The target was the flagellar FliJ protein from Clostridia.

Target sequence: MGFRFKLERVRSYKASREKQLKQQLGEAYRRQEEAKKHLQYYRELRANSLLAEGAVEAEQLLQGAACLEALDRRIARQQEQLRLATQEVHKQRRKVQSAMQERKLLDRLRQNHLSAYRYQQYSAEQKQLDEVAANIYLRRQAD

Starting nanobody sequence: DVQLVESGGGLVQPGGSLRLSCAASESTFGDYLGAWYRQGPGEQRELVAVIFADDFTYYADSVKGRFTISRDNAKNMVYLLMSNLRPEDTAVYYCNRLTPEPWGQGTQVTVSS

In silico complex, binder last:
């Protein structure tokens, strides 16, 4: 009747799971990139600080120091957020790798079964053609 | 590079039970799927069961409800628990990772009264 792969439903399920995990990995990458941009922003703000330029009076110096300490605390928090986002990317990459490997194995198994099926169909067709040719030859001899 | 060694086969009466084991030499089954095949006398090797890395399982129709595939990641083992065995289950059982190679020597299961 036609080619049928016994694991087709399993293959379809695993392909859908792989797609879902790839979407989750994409979100993890977006969060990592956002964390990188936030960290870069605060580092640039810290590096371009006007502390040394504007501190003439004791009150201004104390406010400048408090501002730099607040920036340094924000940078530390953003560094931790980037670390957590990077950890999540690695976790999601491992999940995608495993799902891809399993889907590829199922694809390869399906292709092997399909190739075997096609060879059996080709062999059966050649046998029928040989029988037709033999029958034509025998008819000629009878004539 | 991975060597898979089957064990646990034997002679058993119809209705009996056996547990087959598959040990891997170089990697954990926790990261990889495990599969069991069997080959009866004069027959082609057929897929019996699969356990995937996320613990999703597949069973051939001929063994559903009687066979259970499982794994123990701490011991790096995959198992096939066979219950309510029938003479038709007589075969050499092989473990594999759904790859063309390698194949071990397998473990013989014989169900006879």
């Amino acid at each position: 009747m036609g080619f049928r792969f016994k694991l087709e439903r399993v293959r379809s399920y695993k392909a859908s799971r792989e797609k879902q995990l790839k979407q989750q990995l994409g979100e993890a990458y977006r969060r990592q990139e956002e964390a990188k941009k936030h960290l870069q922003y605060y580092r640039e703000l810290r590096a371009n600080s006007l502390l040394a330029e504007g501190a003439v009076e004791a009150e201004q110096l104390l406010q400048g120091a408090a501002c730099l300490e607040a920036l340094d605390r924000r940078i530390a928090r953003q560094q931790e957020q980037l670390r957590l986002a990077t950890q999540e990317v690695h976790k999601q990459r491992r999940k995608v790798q495993s799902a891809m490997q399993e889907r590829k194995l199922l694809d390869r198994l399906r292709q092997n079964h399909l190739s075997a099926y096609r060879y059996q169909q080709y062999s059966a067709e050649q046998k029928q053609l040989d029988e037709v040719a033999a029958n034509i030859y025998l008819r000629r001899q009878a004539d | 590079d991975v060597q898979l060694v089957e064990s646990g086969g034997g002679l058993v009466q119809p209705g009996g039970s056996l547990r087959l084991s598959c040990a891997a030499s170089e990697s954990t089954f926790g990261d990889y799927l495990g599969a069991w095949y069997r080959q009866g006398p004069g027959e082609q090797r057929e897929l019996v069961a699969v356990i995937f890395a996320d613990d999703f399982t597949y069973y051939a129709d001929s063994v559903k409800g009687r066979f259970t595939i499982s794994r123990d990641n701490a011991k790096n083992m995959v198992y096939l628990l066979m219950s309510n065995l029938r003479p038709e289950d007589t075969a050499v059982y092989y473990c594999n990772r759904l790859t063309p190679e390698p194949w071990g020597q397998g473990t013989q299961v014989t169900v006879s009264s």

All structures and binding outcomes here were computed, not measured.

## Design 1

According to the prediction, Y32V, Y58I and L98F made the binder far worse at holding the target. In the starting nanobody, Y58 of CDR2 had rested against target L7 and V10, while binder Y32 and L98 made only glancing contacts. Isoleucine may have covered that hydrophobic patch less well than a ring, but the variant could not be placed reliably. The starting sequence remained the working design.

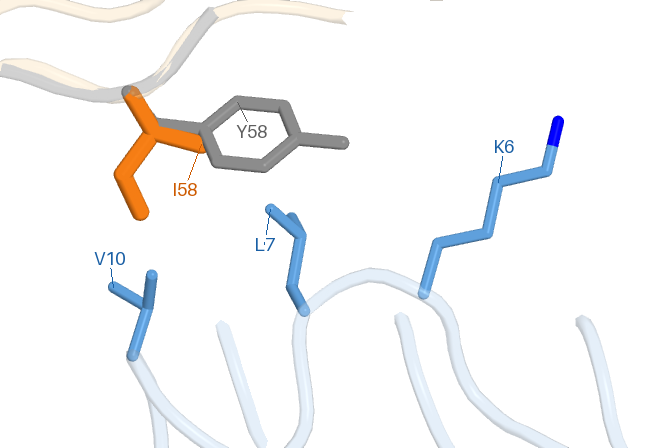
Y58I is overlaid on the earlier pose, with the old side chain gray, the new one orange and target K6, L7 and V10 blue. Only one of the repeated predictions is pictured each time, with dashes for its possible hydrogen bonds; the description keeps to bonds found in a majority of the models.

## Design 2

Here Y32H and F56D sharply lowered predicted binding. Binder F56 had packed against target V10 and Y13, and binder Y32 had grazed target Q101. No dependable pose emerged, but a charged aspartate would plausibly be costly to bury where a phenyl ring had been.

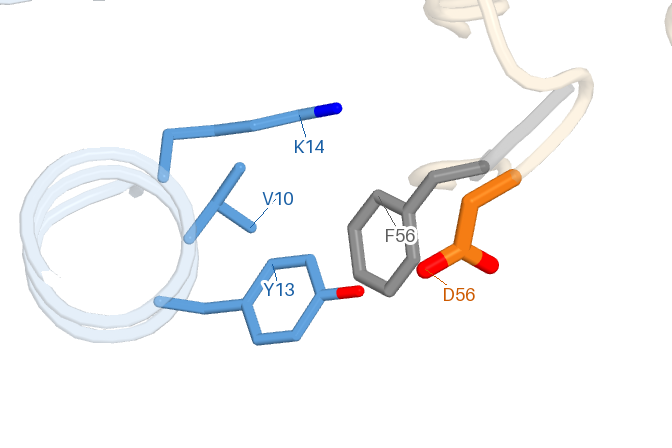
F56D is overlaid on the earlier pose beside target V10, Y13 and K14.

## Design 3

The Y32L, F52L and D54N variant was dropped, as it was predicted to bind far worse. Binder F52 had sat among target V10, K14, E102 and L106, and binder D54 had formed a salt bridge with K14. Asparagine would ease the repulsion from nearby target E102 but forfeit that bridge. Without a credible pose, the cost of each mutation was unclear.

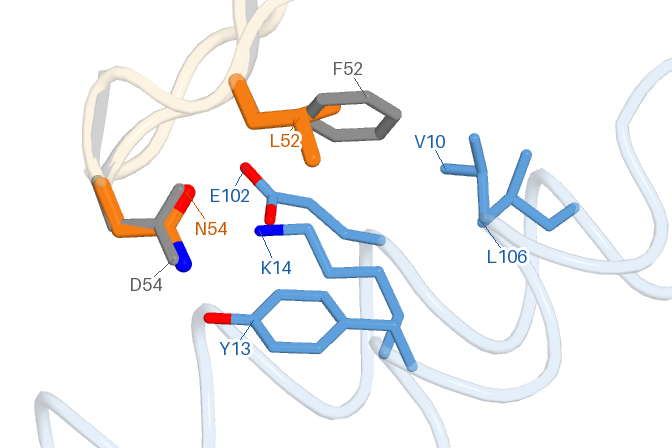
F52L and D54N are overlaid on the earlier pose near target K14, E102 and L106.

## Design 4

The Y32F, L98H and P100T mutations seemed to help predicted binding, and this became the working design. Where Y32 had only brushed target Q101, F32 packed against target Q97, S98 and Q101, perhaps because losing the hydroxyl let the ring settle onto the helix. In CDR3, position 98 exchanged light contacts with target L105, L106 and L109 for light ones with Q101 and L105. Neither P100 nor T100 engaged the target steadily.

The binder also shifted. Its D31 gained a salt bridge with target R94 and a backbone hydrogen bond to target S98, its V50 met target L105, and its D54 escaped the like charge of target E102. In return, binder L47 lost target L7 and binder F52 lost target V10. No single mutation could be credited with the gain.

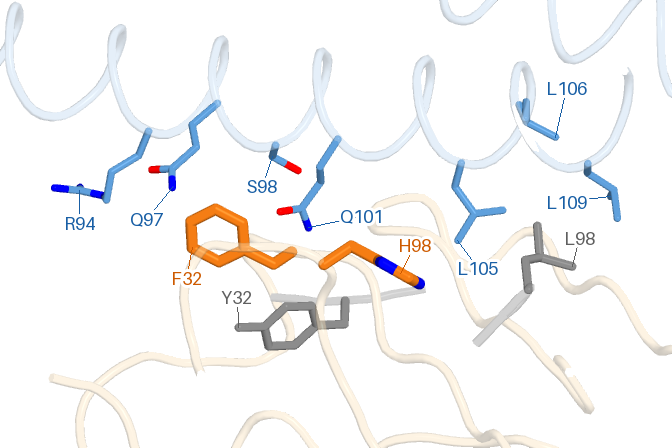
Y32F and L98H are shown with target residues including Q97, S98, Q101 and L105.

## Design 5

For the binder in complex with the target, D31Q, A53R and Y58F were predicted to reduce affinity greatly. Glutamine lacked the charge that D31 had paired with target R94. Arginine may also have crowded the spot where A53 made a backbone hydrogen bond to target E102, although the new arrangement was uncertain. Binder Y58, by then lying against target L7 and L109, lost only its hydroxyl.

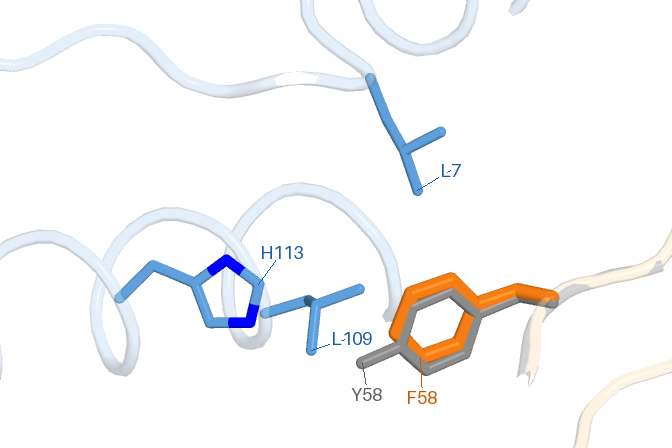
Y58F is overlaid on the earlier pose beside target L7, L109 and H113.

## Design 6

By the prediction, D31T and V50M left the binder much less able to hold the target. Threonine could not replace the salt bridge to target R94, and methionine may have been too long for the space where V50 met target L105. No reliable pose was available to check either idea.

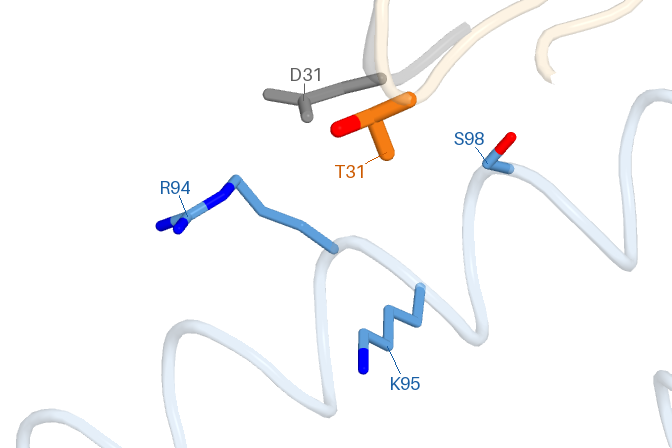
D31T is overlaid on the earlier pose near target R94, K95 and S98.

## Design 7

Here F32I, F52Y and F56L lowered computed binding steeply. The binder gave up the rings that had covered target Q97, S98 and Q101 from position 32 and target V10 from position 56. It also gained a hydroxyl near target K14, E102 and L106. Poorer packing was a plausible cause, though the pose was unresolved.

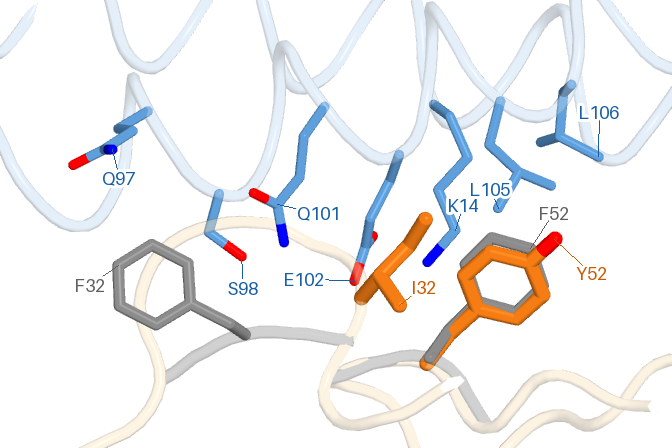
F52Y and F32I are overlaid on the earlier pose near target K14, Q97, S98 and E102.

## Design 8

The D31Q, F52R and R97Y variant was set aside, with far weaker predicted binding. It had no trustworthy pose, but arginine at binder position 52 would bring positive charge close to target K14, and D31Q again removed the partner of target R94. Binder R97 had only skimmed target Q101, so its contacts explained little.

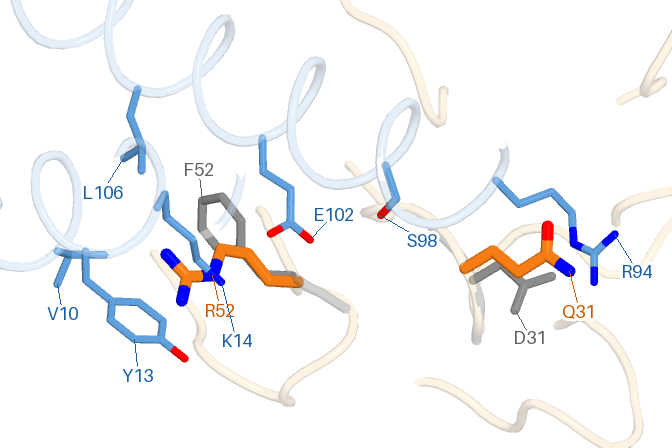
F52R and D31Q are overlaid on the earlier pose near target K14, R94 and E102.

## Design 9

The F52M and T99I mutations appeared to help modelled binding, and both joined the working design. M52 kept the contacts of F52 with target K14, E102 and L106, so a ring was not essential there. Binder T99 had merely grazed target Q101, whereas I99 packed against target R108, whose long carbon stem can suit a hydrophobic neighbour. Either that contact or the flexibility of methionine could have contributed, since neither mutation was tried alone.

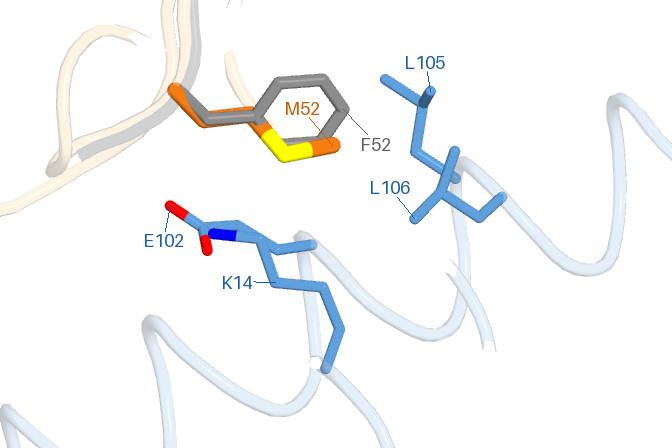
F52M is shown with target K14, E102, L105 and L106.

## Design 10

In the complex, D31A, V50E and F56K amounted to a large predicted loss of affinity. Alanine removed the charge facing target R94, while the other mutations put charges where the binder had met target L105 and V10. Nonpolar partners offer little compensation for stripping water from a charge, which may explain why no convincing pose was found.

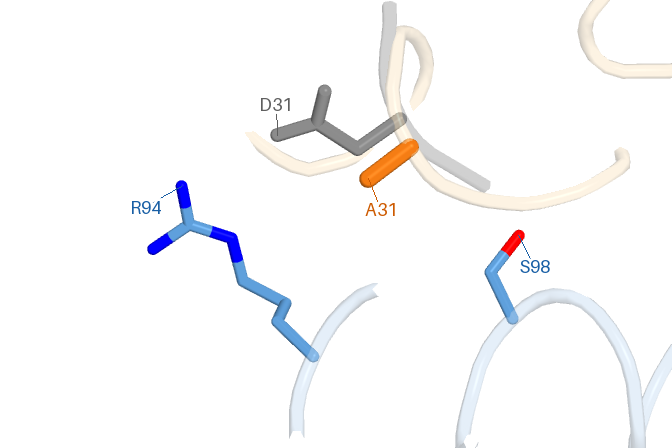
D31A is overlaid on the earlier pose beside target R94 and S98.

## Design 11

According to the prediction, D31I, F56L and Y58N greatly weakened the binder's hold. Its F56 and Y58 rings had together covered target V10, L7 and L109. Smaller replacements, one of them polar, probably served that surface poorly, and the charge pairing with target R94 was also removed. The variant's placement was uncertain.

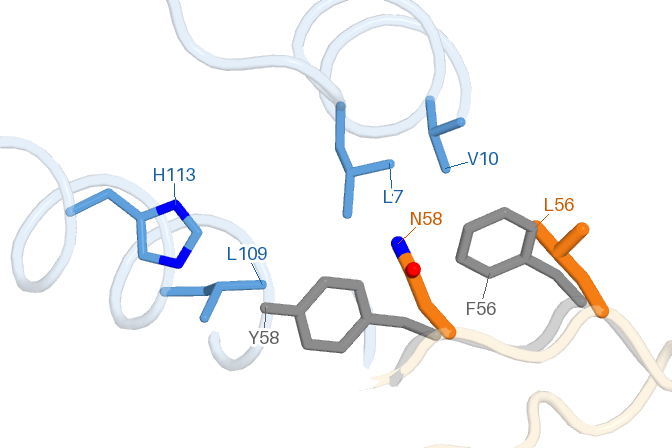
Y58N and F56L are overlaid on the earlier pose near target L7, V10 and L109.

## Design 12

Here F32L, A53D and D54K cut predicted binding severely. Binder F32 had by then been resting on target R94, Q97 and S98, a fit that leucine might not reproduce. Although no clear pose emerged, repulsion seemed likely: binder D53 would face acidic target E102, and binder K54 would face target K14 in place of a salt bridge.

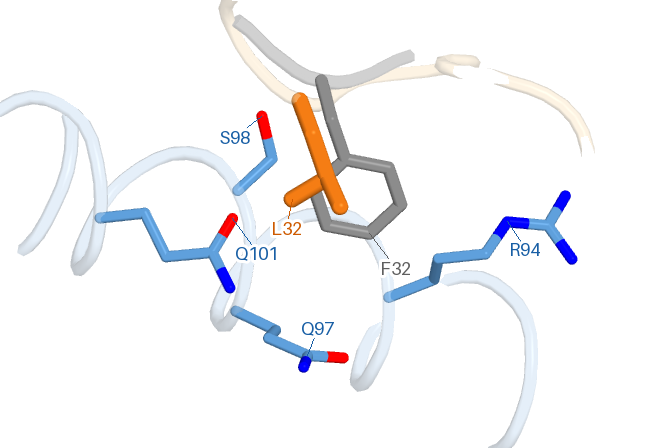
F32L is overlaid on the earlier pose beside target R94, Q97, S98 and Q101.

## Design 13

The F32R, L33Q and V50Y variant was discarded because it was expected to bind far worse. Binder L33 had lain against target Q101, E102 and L105, sharing the last with binder V50. Polar glutamine and bulky tyrosine may have spoiled this cluster, while the new arginine risked repelling target R94. The complex was too uncertain to confirm this.

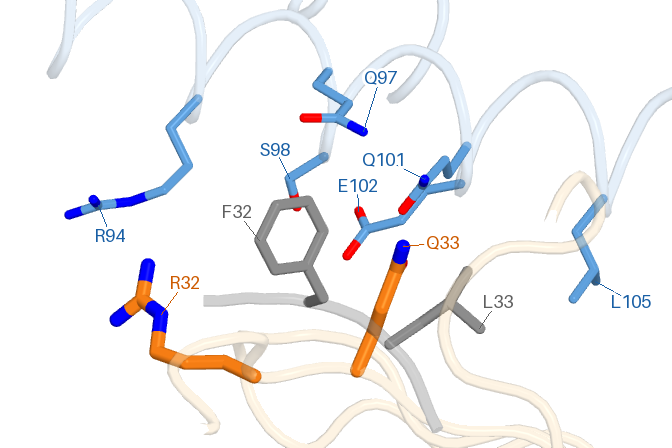
L33Q and F32R are overlaid on the earlier pose near target R94, Q101, E102 and L105.

## Design 14

The F32P and F56L mutations seemed to hurt predicted binding badly. Both removed rings, one from target R94, Q97 and S98 and the other from target V10, and no reliable pose remained. Proline also restricts the backbone and may have distorted CDR1. Every design carrying F56L fared poorly, but always with other mutations present.

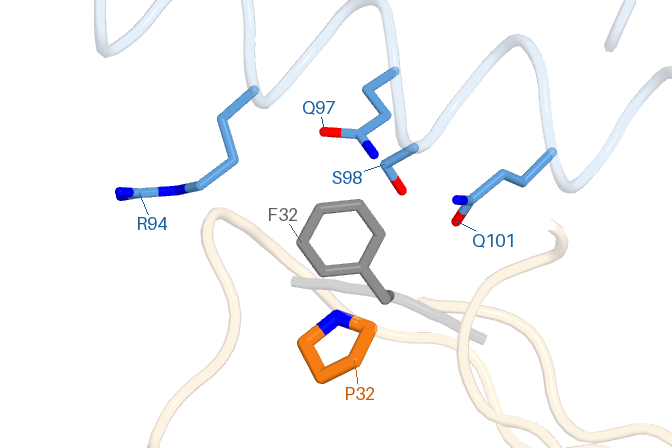
F32P is overlaid on the earlier pose beside target R94, Q97, S98 and Q101.

## Design 15

For the complex, L33S, V50I and I99W were computed to be strongly affinity-reducing. Binder W99 kept the contact with target R108 and added target L105. However, S33 only brushed target E102 and L105, where L33 had packed, and I50 had no steady contact. Binder L47 also lost its contact with target L109. These losses apparently outweighed anything the tryptophan offered.

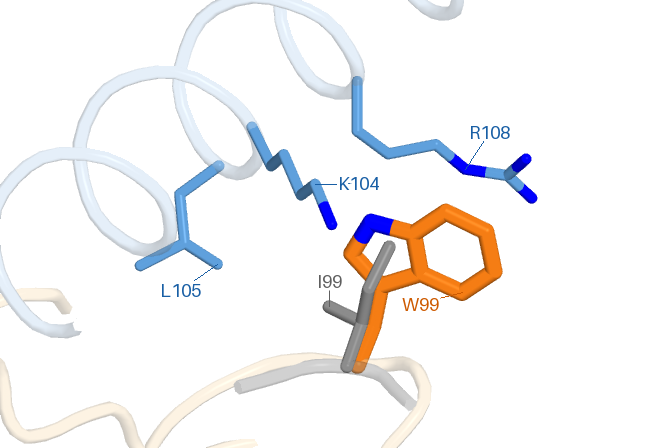
I99W is shown with target K104, L105 and R108.

## Design 16

In the prediction, A35R and R97K made the binder far worse at holding the target. Binder A35 and R97 had only lightly touched target L105 and Q101, respectively, so lost contacts hardly explained the result. Arginine may not have fitted in the space of an alanine, but there was no dependable pose to show it.

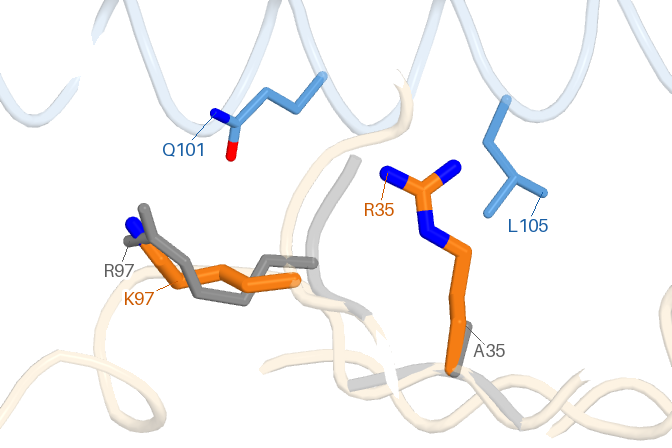
A35R and R97K are overlaid on the earlier pose near target Q101 and L105.

## What the predictions favored

Design 9 was the best overall, carrying Y32F, F52M, L98H, T99I and P100T. It was predicted to bind far better than the starting nanobody, with moderate confidence in the modelled interface.

Final sequence: DVQLVESGGGLVQPGGSLRLSCAASESTFGDFLGAWYRQGPGEQRELVAVIMADDFTYYADSVKGRFTISRDNAKNMVYLLMSNLRPEDTAVYYCNRHITEPWGQGTQVTVSS

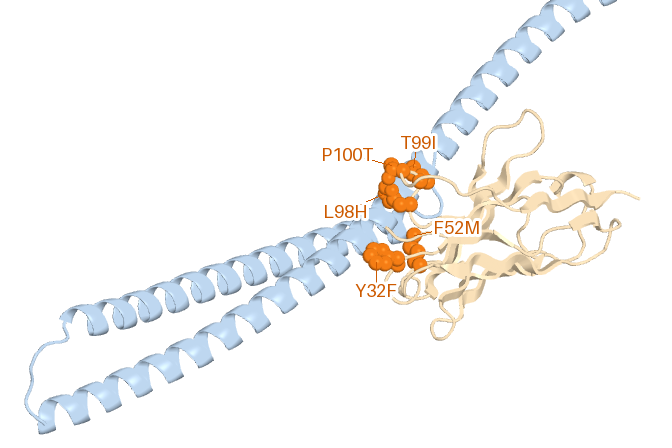
The final complex is shown with the target pale blue, the binder pale orange and the mutated side chains as orange spheres.

The predictions favored hydrophobic packing across most of the site. Binder L33 and V50 shared target L105, flexible M52 fitted among target K14, E102 and L106, and framework L47 met target L109. Aromatic rings were favored at binder position 32, against target R94, Q97 and S98, and at 56 and 58, over target V10, L7 and L109. In CDR3, polar H98 lay against target Q101 and nonpolar I99 against target R108.

They also favored acidic side chains at binder positions 31 and 54, paired with target R94 and K14, and a small residue at 53, which made a backbone hydrogen bond to target E102. Because mutations always came in groups, these preferences remained inferences. On that evidence, the changes to avoid were removing either acid, replacing the rings at 32, 56 or 58, putting polar or charged groups at 33, 50, 52 or 56, and adding bulk at 35, 50 or 53.